# Side-chain replacements in a nanobody designed against a bacterial carrier domain-containing protein

Target, a bacterial carrier domain-containing protein (possibly a single domain of it): MIKDIVFEAVKSVNKELKNKDLEVVSEETILFERLDSMAILDLILEIEGSIQVEYGRYIQVADDTMMDAIKTPFKTVGTLVEFIEGKV

Starting nanobody, numbered sequentially along the chain: EVQLVESGGGLVQAGGSLRLSCAASGSLSSVSLSRWYRQAPGKQRELVASIISSGRTNYVDSVKGRFTISRDNAENTLYLQMNSLKPEDTAVYYCWDLDMEGSWQFYWGQGTQVTVSS

Backbone model:
Amino acid sequence: MIKDIVFEAVKSVNKELKNKDLEVVSEETILFERLDSMAILDLILEIEGSIQVEYGRYIQVADDTMMDAIKTPFKTVGTLVEFIEGKV
Amino acid sequence: EVQLVESGGGLVQAGGSLRLSCAASGSLSSVSLSRWYRQAPGKQRELVASIISSGRTNYVDSVKGRFTISRDNAENTLYLQMNSLKPEDTAVYYCWDLDMEGSWQFYWGQGTQVTVSS
Repeated sequence: MIKDIVFEAVKSVNKELKNKDLEVVSEETILFERLDSMAILDLILEIEGSIQVEYGRYIQVADDTMMDAIKTPFKTVGTLVEFIEGKV
Repeated sequence: EVQLVESGGGLVQAGGSLRLSCAASGSLSSVSLSRWYRQAPGKQRELVASIISSGRTNYVDSVKGRFTISRDNAENTLYLQMNSLKPEDTAVYYCWDLDMEGSWQFYWGQGTQVTVSS
């Protein structure tokens, strides 16, 4: 559920990036080193929008808990999924 | 160090409009996420709208179609246009900005009161 949302959001952001390393997405997929800060912002908004559609309420991915932790949760797809599941 | 100062709040009748401004004392980052929050008396602060520096926006359902968030990079100012106001929109409105290029720091404004009477 959250995993599928994150997978599709990465694929959606990659449509404009066209990064070959992001074409096949798994939990081991590296994000932080492959996405610049703007792509990370796009990813955050894509995920937050998809959660609203699926869960019927707005759950913030980007909030005050994301200090230096933004880099840690965005290390891989798997770490991002775990971070978001802790908020749902 | 950035300071955010809201303005444009006030008393307005239901159905009316207000435009809130959030002026930054320094430059807003070219890579940032900006938001408006609101807090009604005795309630928790809640998200209203978000905008990233590329112009992409998200809104909570209760304000969708009535409120518009925007950002003027030349003036370093975030806006919230509020139309078709309802008494349940009464709250203190806060702006918030996350700078994701330099310090990876977030900043809050002091708040501006919006009161919607019937």

Every structure and binding outcome described here was predicted by computation, and none was measured.

## 1. S54M + N58T

In short, S54M + N58T was predicted to worsen binding. In the starting binder's CDR2, S54 lay against target M38, and N58 hydrogen-bonded to the backbone of target L45. The mutant could not be placed reliably on the target, so the cause was unclear. The starting design remained the incumbent.

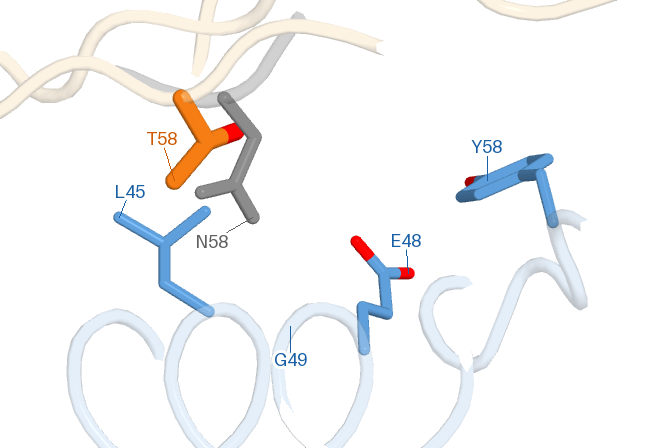
Binder N58T beside target L45, E48, G49 and Y58, with the old side chain gray, the new one orange and target residues blue. Throughout, dashed lines are the polar contacts of just the one model drawn; only those that persist from model to model count as bonds in the text.

## 2. M100R + F106T

With M100R + F106T swapped in, the nanobody ended up a weaker predicted binder. In CDR3, M100 had rested on target I40 and L41 and made a backbone hydrogen bond to target S37, while binder F106 met target D64. The mutant gave no dependable pose and was dropped. A charged arginine may suit the nonpolar I40/L41 patch poorly, but neither replacement was isolated.

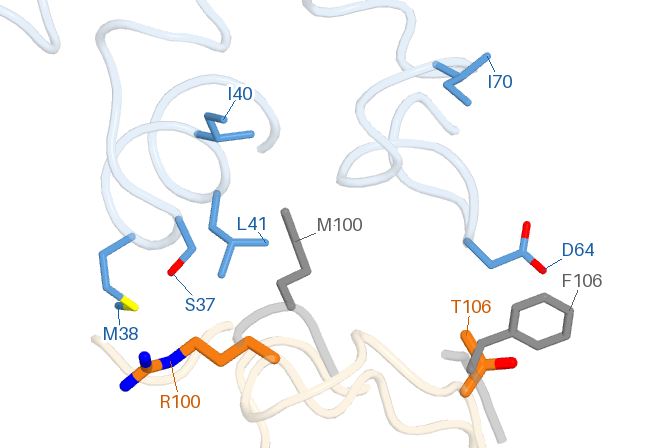
Binder M100R + F106T with target S37, M38, I40, L41, D64 and I70.

## 3. S34E + S54N + N58L

The predicted affinity of S34E + S54N + N58L rose above the incumbent's. Binder L58 traded asparagine's hydrogen bond for packing along target helix residues L45, E48 and G49. Binder N54 kept the contact with target M38, and its amide added a hydrogen bond to D42. Either change could have helped; position 34 made no lasting contact in either form.

Elsewhere, binder R35 gained a hydrogen bond to target Y58, and the backbones of binder Y59 and D61 bonded to target Q52, while binder M100 lost its bond to target S37. All three replacements were carried forward.

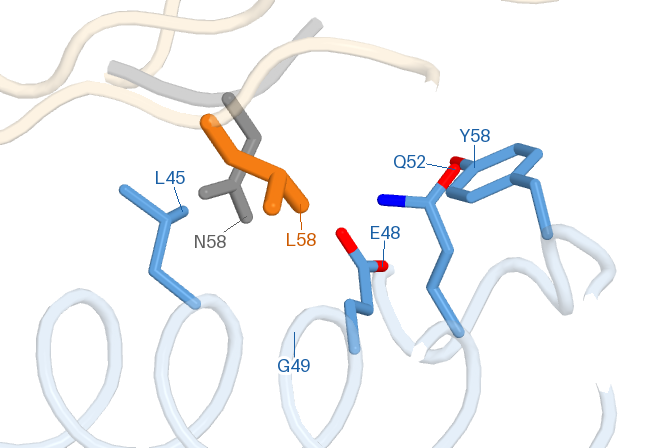
Binder N58L with target L45, E48, G49, Q52 and Y58.

## 4. L33G + R56H

The prediction for L33G + R56H was far worse binding. Binder L33 had contacted target L41. Binder R56 had formed salt bridges with target D42 and E46, hydrogen-bonded to the D42 backbone and lain along L45 and E46. No reliable pose emerged, but glycine offers no side chain for packing, and the shorter, mostly neutral histidine would be a poor partner for these acids. The incumbent stood.

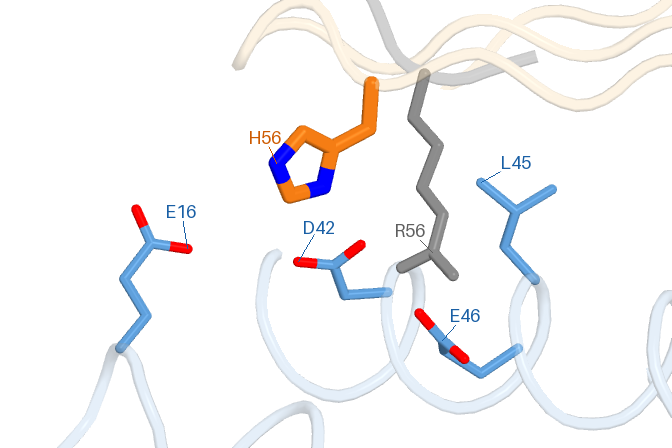
Binder R56H with target E16, D42, L45 and E46.

## 5. L98F

Swapping in L98F produced a stronger predicted binder. This CDR3 leucine had touched only target M66, whereas phenylalanine also reached D64, suggesting that the broader ring covered this target loop better. Binder I52 additionally gained contact with target M38, and binder W104 with target D68. The mutant became the incumbent.

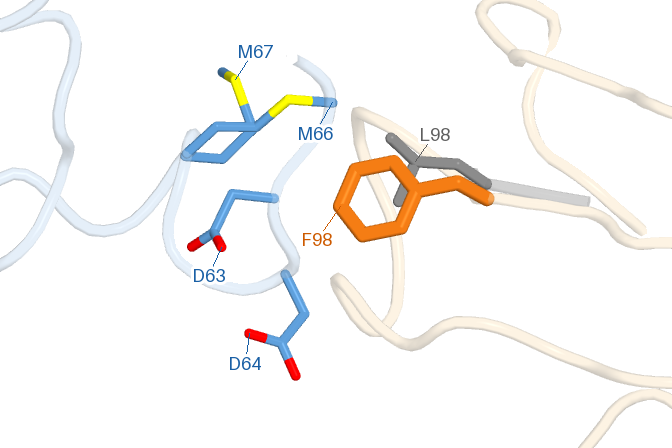
Binder L98F with target D63, D64, M66 and M67.

## 6. R56T + F106I

The computed affinity of R56T + F106I sank far below the incumbent's. Binder T56 retained only the contact with target L45, losing the salt bridges to D42 and E46 and the D42 backbone bond. Binder I106 kept target D64 but lost D63. Among other shifts, binder R35 lost its hydrogen bond to target Q60. Removing the positive charge beside an acidic patch seemed the likeliest cause, although it was not tested alone. Neither replacement was kept.

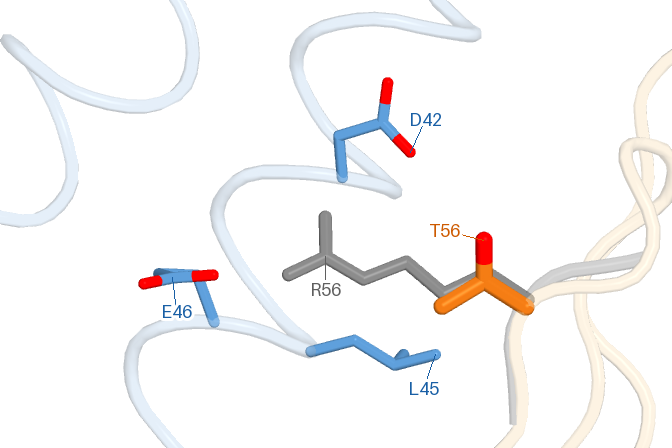
Binder R56T with target D42, L45 and E46.

## 7. S30G + S32R

In brief, S30G + S32R was predicted to improve binding. In CDR1, position 30 had no stable target contact before or after, and position 32 only grazed target L41 as either serine or arginine. Binder S53 newly met target M38, but the contacts did little to explain the gain. Both replacements entered the incumbent.

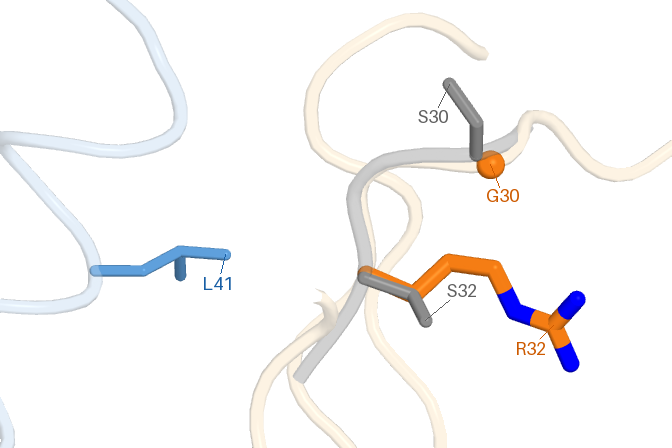
Binder S30G + S32R with target L41.

## 8. R32Y + L33T

With R32Y + L33T, the nanobody ended up a much weaker binder in the model. Binder Y32 still only brushed target L41, and binder T33 kept leucine's contact with that residue. Elsewhere, binder R35 lost its bond to target Q60, binder R56 its bond to the target D42 backbone, and binder S53 its contact with target M38, although binder E101 gained a bond to target S37. The smaller, more polar threonine may have covered L41 less well, but losing R32 could also have mattered. The mutant was discarded.

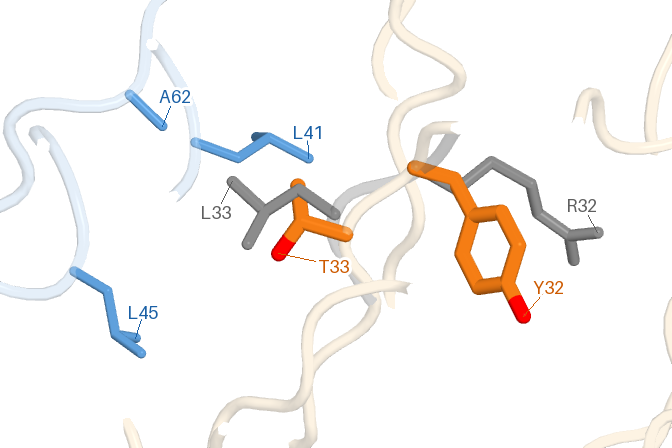
Binder R32Y + L33T with target L41, L45 and A62.

## 9. S53F

The S53F mutant's predicted affinity fell far below the incumbent's. Like serine, phenylalanine at this CDR2 position contacted target M38. However, binder I52 lost that methionine, binder R56 lost its bond to the target D42 backbone, and binder D61 its backbone bond to target Q52. The bulky ring plausibly displaced its neighbours, outweighing a new contact between binder F98 and target M67. Serine was retained.

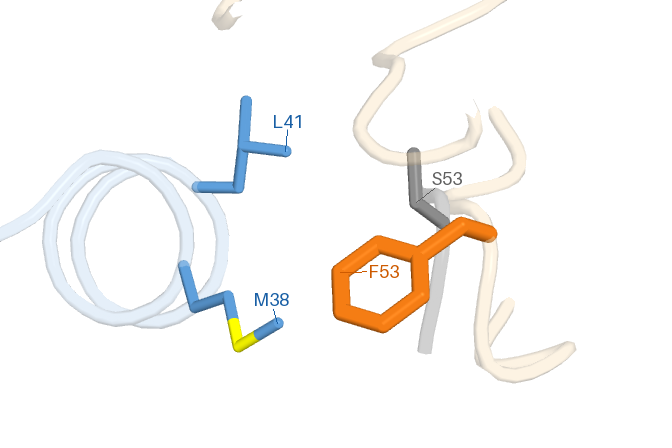
Binder S53F with target M38 and L41.

## 10. S50K + F98L

For S50K + F98L, the computed verdict was far worse binding. Binder S50 had only skimmed target L45, while binder F98 had covered target D64 and M66. The mutant yielded no trustworthy pose. Restoring leucine reversed the favorable replacement of mutant 5, and a long, charged lysine near target L45 may have added to the cost. The incumbent was unchanged.

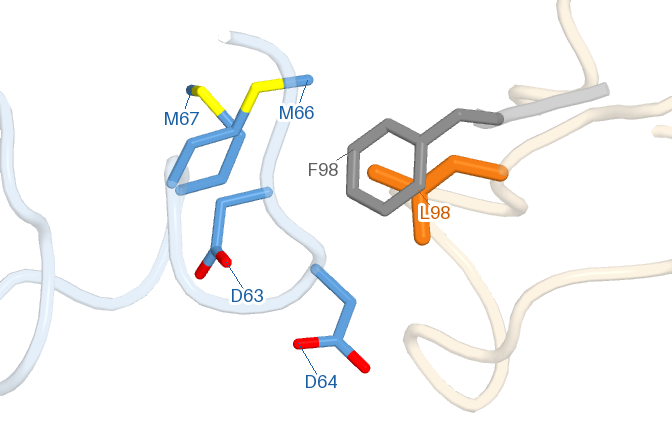
Binder F98L, with the mutant laid onto the incumbent's pose, beside target D63, D64, M66 and M67.

## 11. R35F

Swapping in R35F left a much weaker predicted binder. Binder R35 had formed a salt bridge with target E48 and hydrogen bonds with target Y58 and Q60. Phenylalanine, whose side chain can do neither, made no persistent contact. Binder S53 and R56 also lost contacts, suggesting that the arginine's polar network helped seat CDR2 as well. R35 stayed.

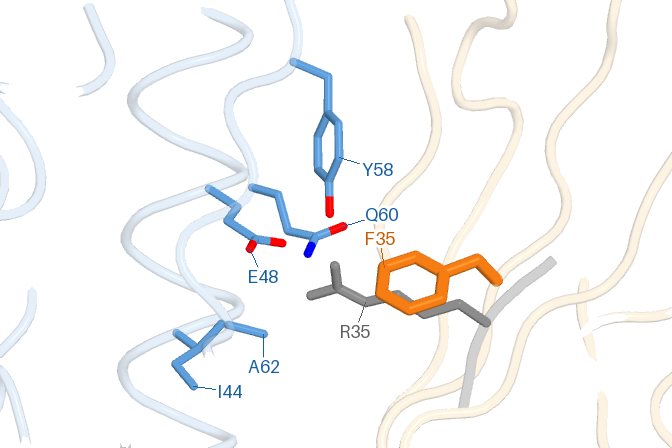
Binder R35F with target I44, E48, Y58, Q60 and A62.

## 12. W104G

The modelled affinity of W104G dropped below the incumbent's. The CDR3 tryptophan had lain against target M67 and D68, whereas glycine scarcely reached target D64. Binder I52 and S53 also parted from target M38, and binder R35 lost its bond to target Q60, while binder E101 gained one to target S37. Reduced packing at both methionines was a plausible cause. The replacement was not kept.

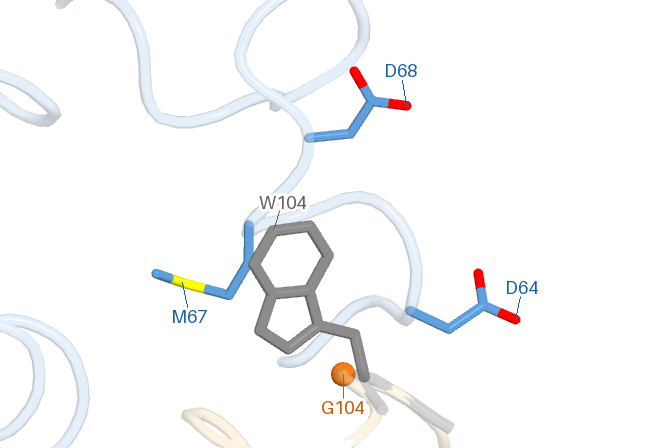
Binder W104G with target D64, M67 and D68.

## 13. W104Q + F106A

Put briefly, W104Q + F106A was expected to bind better. Binder Q104 gave up target D68 but, unlike glycine, held M67. Binder A106 only grazed target D64, where phenylalanine had contacted D63 and D64. Binder F98 extended to target M67 and binder E101 hydrogen-bonded to target S37, while binder R35 lost its bond to target Q60.

The same hydrogen-bond changes had accompanied W104G, so they could not alone explain the gain. The smaller side chains may have let CDR3 settle while preserving its contact with target M67. Both replacements were carried forward.

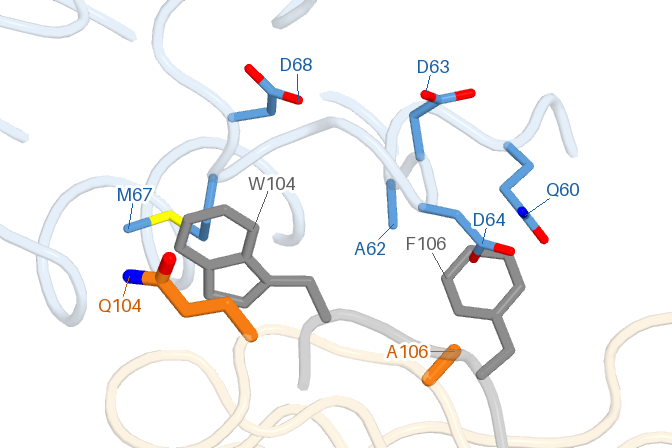
Binder W104Q + F106A with target Q60, A62, D63, D64, M67 and D68.

## 14. I52P + L58I

With I52P + L58I in place, the nanobody became a far weaker predicted binder. Binder I52 had spanned target M38, L41, D42 and L45, of which proline kept only L45. Binder residue 58 left target L45 and E48 for target Y58. Binder R56 also lost its salt bridge and hydrogen bond to target D42, while new contacts formed at target Q60 and D64. This pattern suggested a shift from the target helix toward the adjoining loop, which either replacement could have caused. Both were dropped.

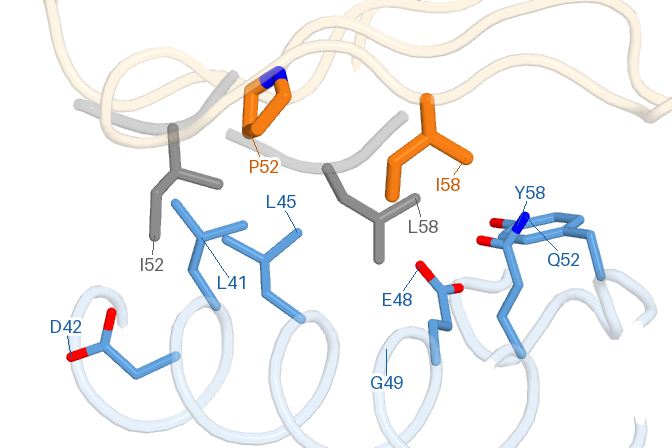
Binder I52P + L58I with target L41, D42, L45, E48, G49, Q52 and Y58.

## 15. I52V + L58Y

The predicted affinity of I52V + L58Y sank far below the incumbent's. The shorter binder V52 held target L41 and L45 but lost M38 and D42. The new tyrosine kept leucine's contacts, added target G49, Q52 and Y58, and hydrogen-bonded to Q52. Thinner packing at position 52 or a poorly accommodated ring at 58 may have outweighed these additions. The incumbent was retained.

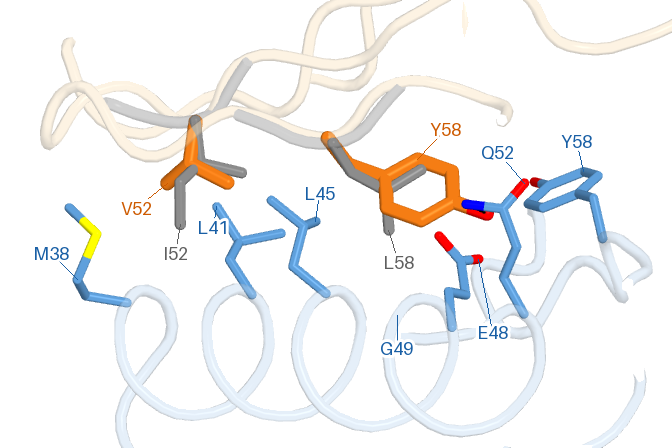
Binder I52V + L58Y with target M38, L41, L45, E48, G49, Q52 and Y58.

## 16. R32G + Y59Q

The prediction for R32G + Y59Q was much worse binding. Binder position 32 still lightly touched target L41, and position 59 kept its backbone bond to target Q52. The losses lay elsewhere in CDR1, where V31 separated from target S37 and M38, and binder L33 from target L41. Glycine may have loosened this loop, although a contribution from Y59Q could not be excluded. Neither replacement was adopted.

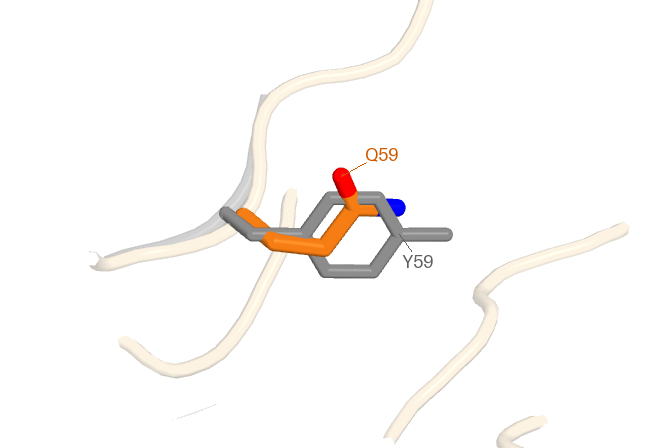
Binder Y59Q, with no target residue close enough to be drawn.

## 17. L33R + S53T

Swapping in L33R + S53T gave a far weaker binder by prediction. Binder L33 and S53 had rested against target L41 and M38, respectively, but the mutant's placement was too uncertain to assign new contacts. A charge beside nonpolar L41 or an added branch beside M38 could each have been unfavorable. The mutant was set aside.

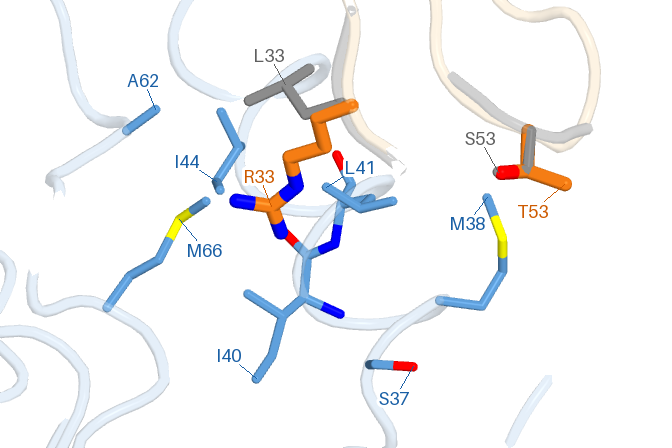
Binder L33R + S53T, laid onto the incumbent's pose, with target S37, M38, I40, L41, I44, A62 and M66.

## 18. N54M + Y59L

The computed affinity of N54M + Y59L fell below the incumbent's. Binder M54 still contacted target M38 but lacked asparagine's hydrogen bond to D42. Binder L59 preserved the backbone bond to target Q52, while its neighbour L58 lost target L45. Methionine at 54 had also featured in mutant 1, consistent with a preference for a polar residue there, although neither mutant isolated it. The incumbent stood.

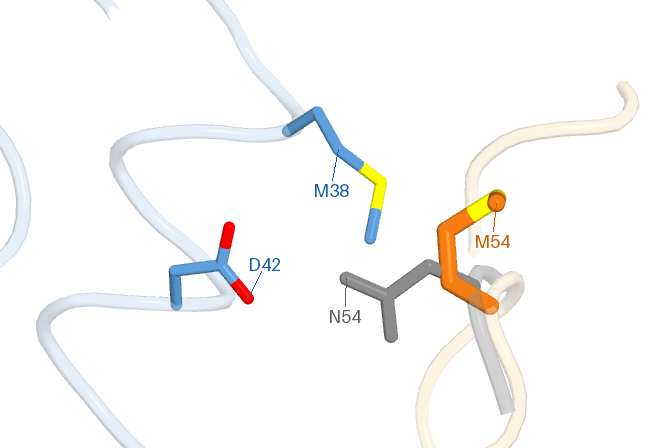
Binder N54M with target M38 and D42.

## The final design and what the predictions favored

The best design was mutant 13, which carried S30G + S32R + S34E + S54N + N58L + L98F + W104Q + F106A. It had a confidently modelled interface and was predicted to bind far better than the starting nanobody.

Final sequence: EVQLVESGGGLVQAGGSLRLSCAASGSLSGVRLERWYRQAPGKQRELVASIISNGRTLYVDSVKGRFTISRDNAENTLYLQMNSLKPEDTAVYYCWDFDMEGSQQAYWGQGTQVTVSS

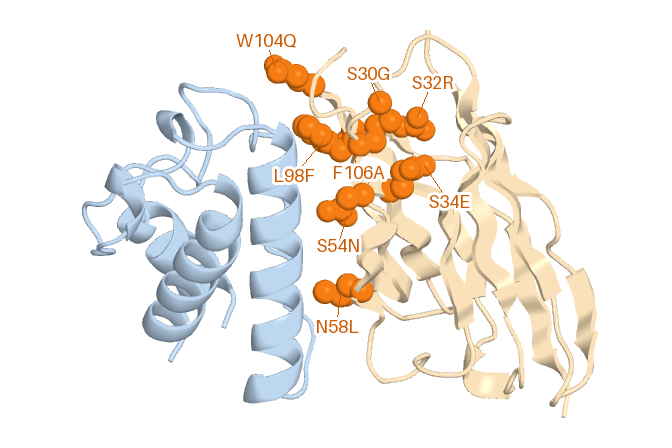
The final complex, with the target pale blue, the binder pale orange and side chains that differ from the start as orange spheres.

The predictions favored nonpolar packing along target M38, L41 and L45, flanked by positive charges facing the helix's acids. Binder V31, L33, I52 and L58 supplied the aliphatic surface. Binder R35 paired with target E48, and binder R56 with target D42 and E46; every mutant modelled without the R56 bond to the D42 backbone fared far worse. Beside target M38, the preferred binder residues were a small serine at 53 and a hydrogen-bonding asparagine at 54, while the backbones of binder Y59 and D61 engaged target Q52.

Against the target loop bearing M66 and M67, the predictions favored aromatic binder F98, accompanied by nonpolar M100. Binder positions 104 and 106 did not need rings, since glutamine and alanine together did better.

The clearest changes to avoid, each tested alone, were phenylalanine at binder position 35 or 53 and glycine at 104. Paired replacements argued less directly against removing binder R32 or R56, shrinking or charging L33, altering I52 and L58, and placing methionine at 54 or arginine at 100.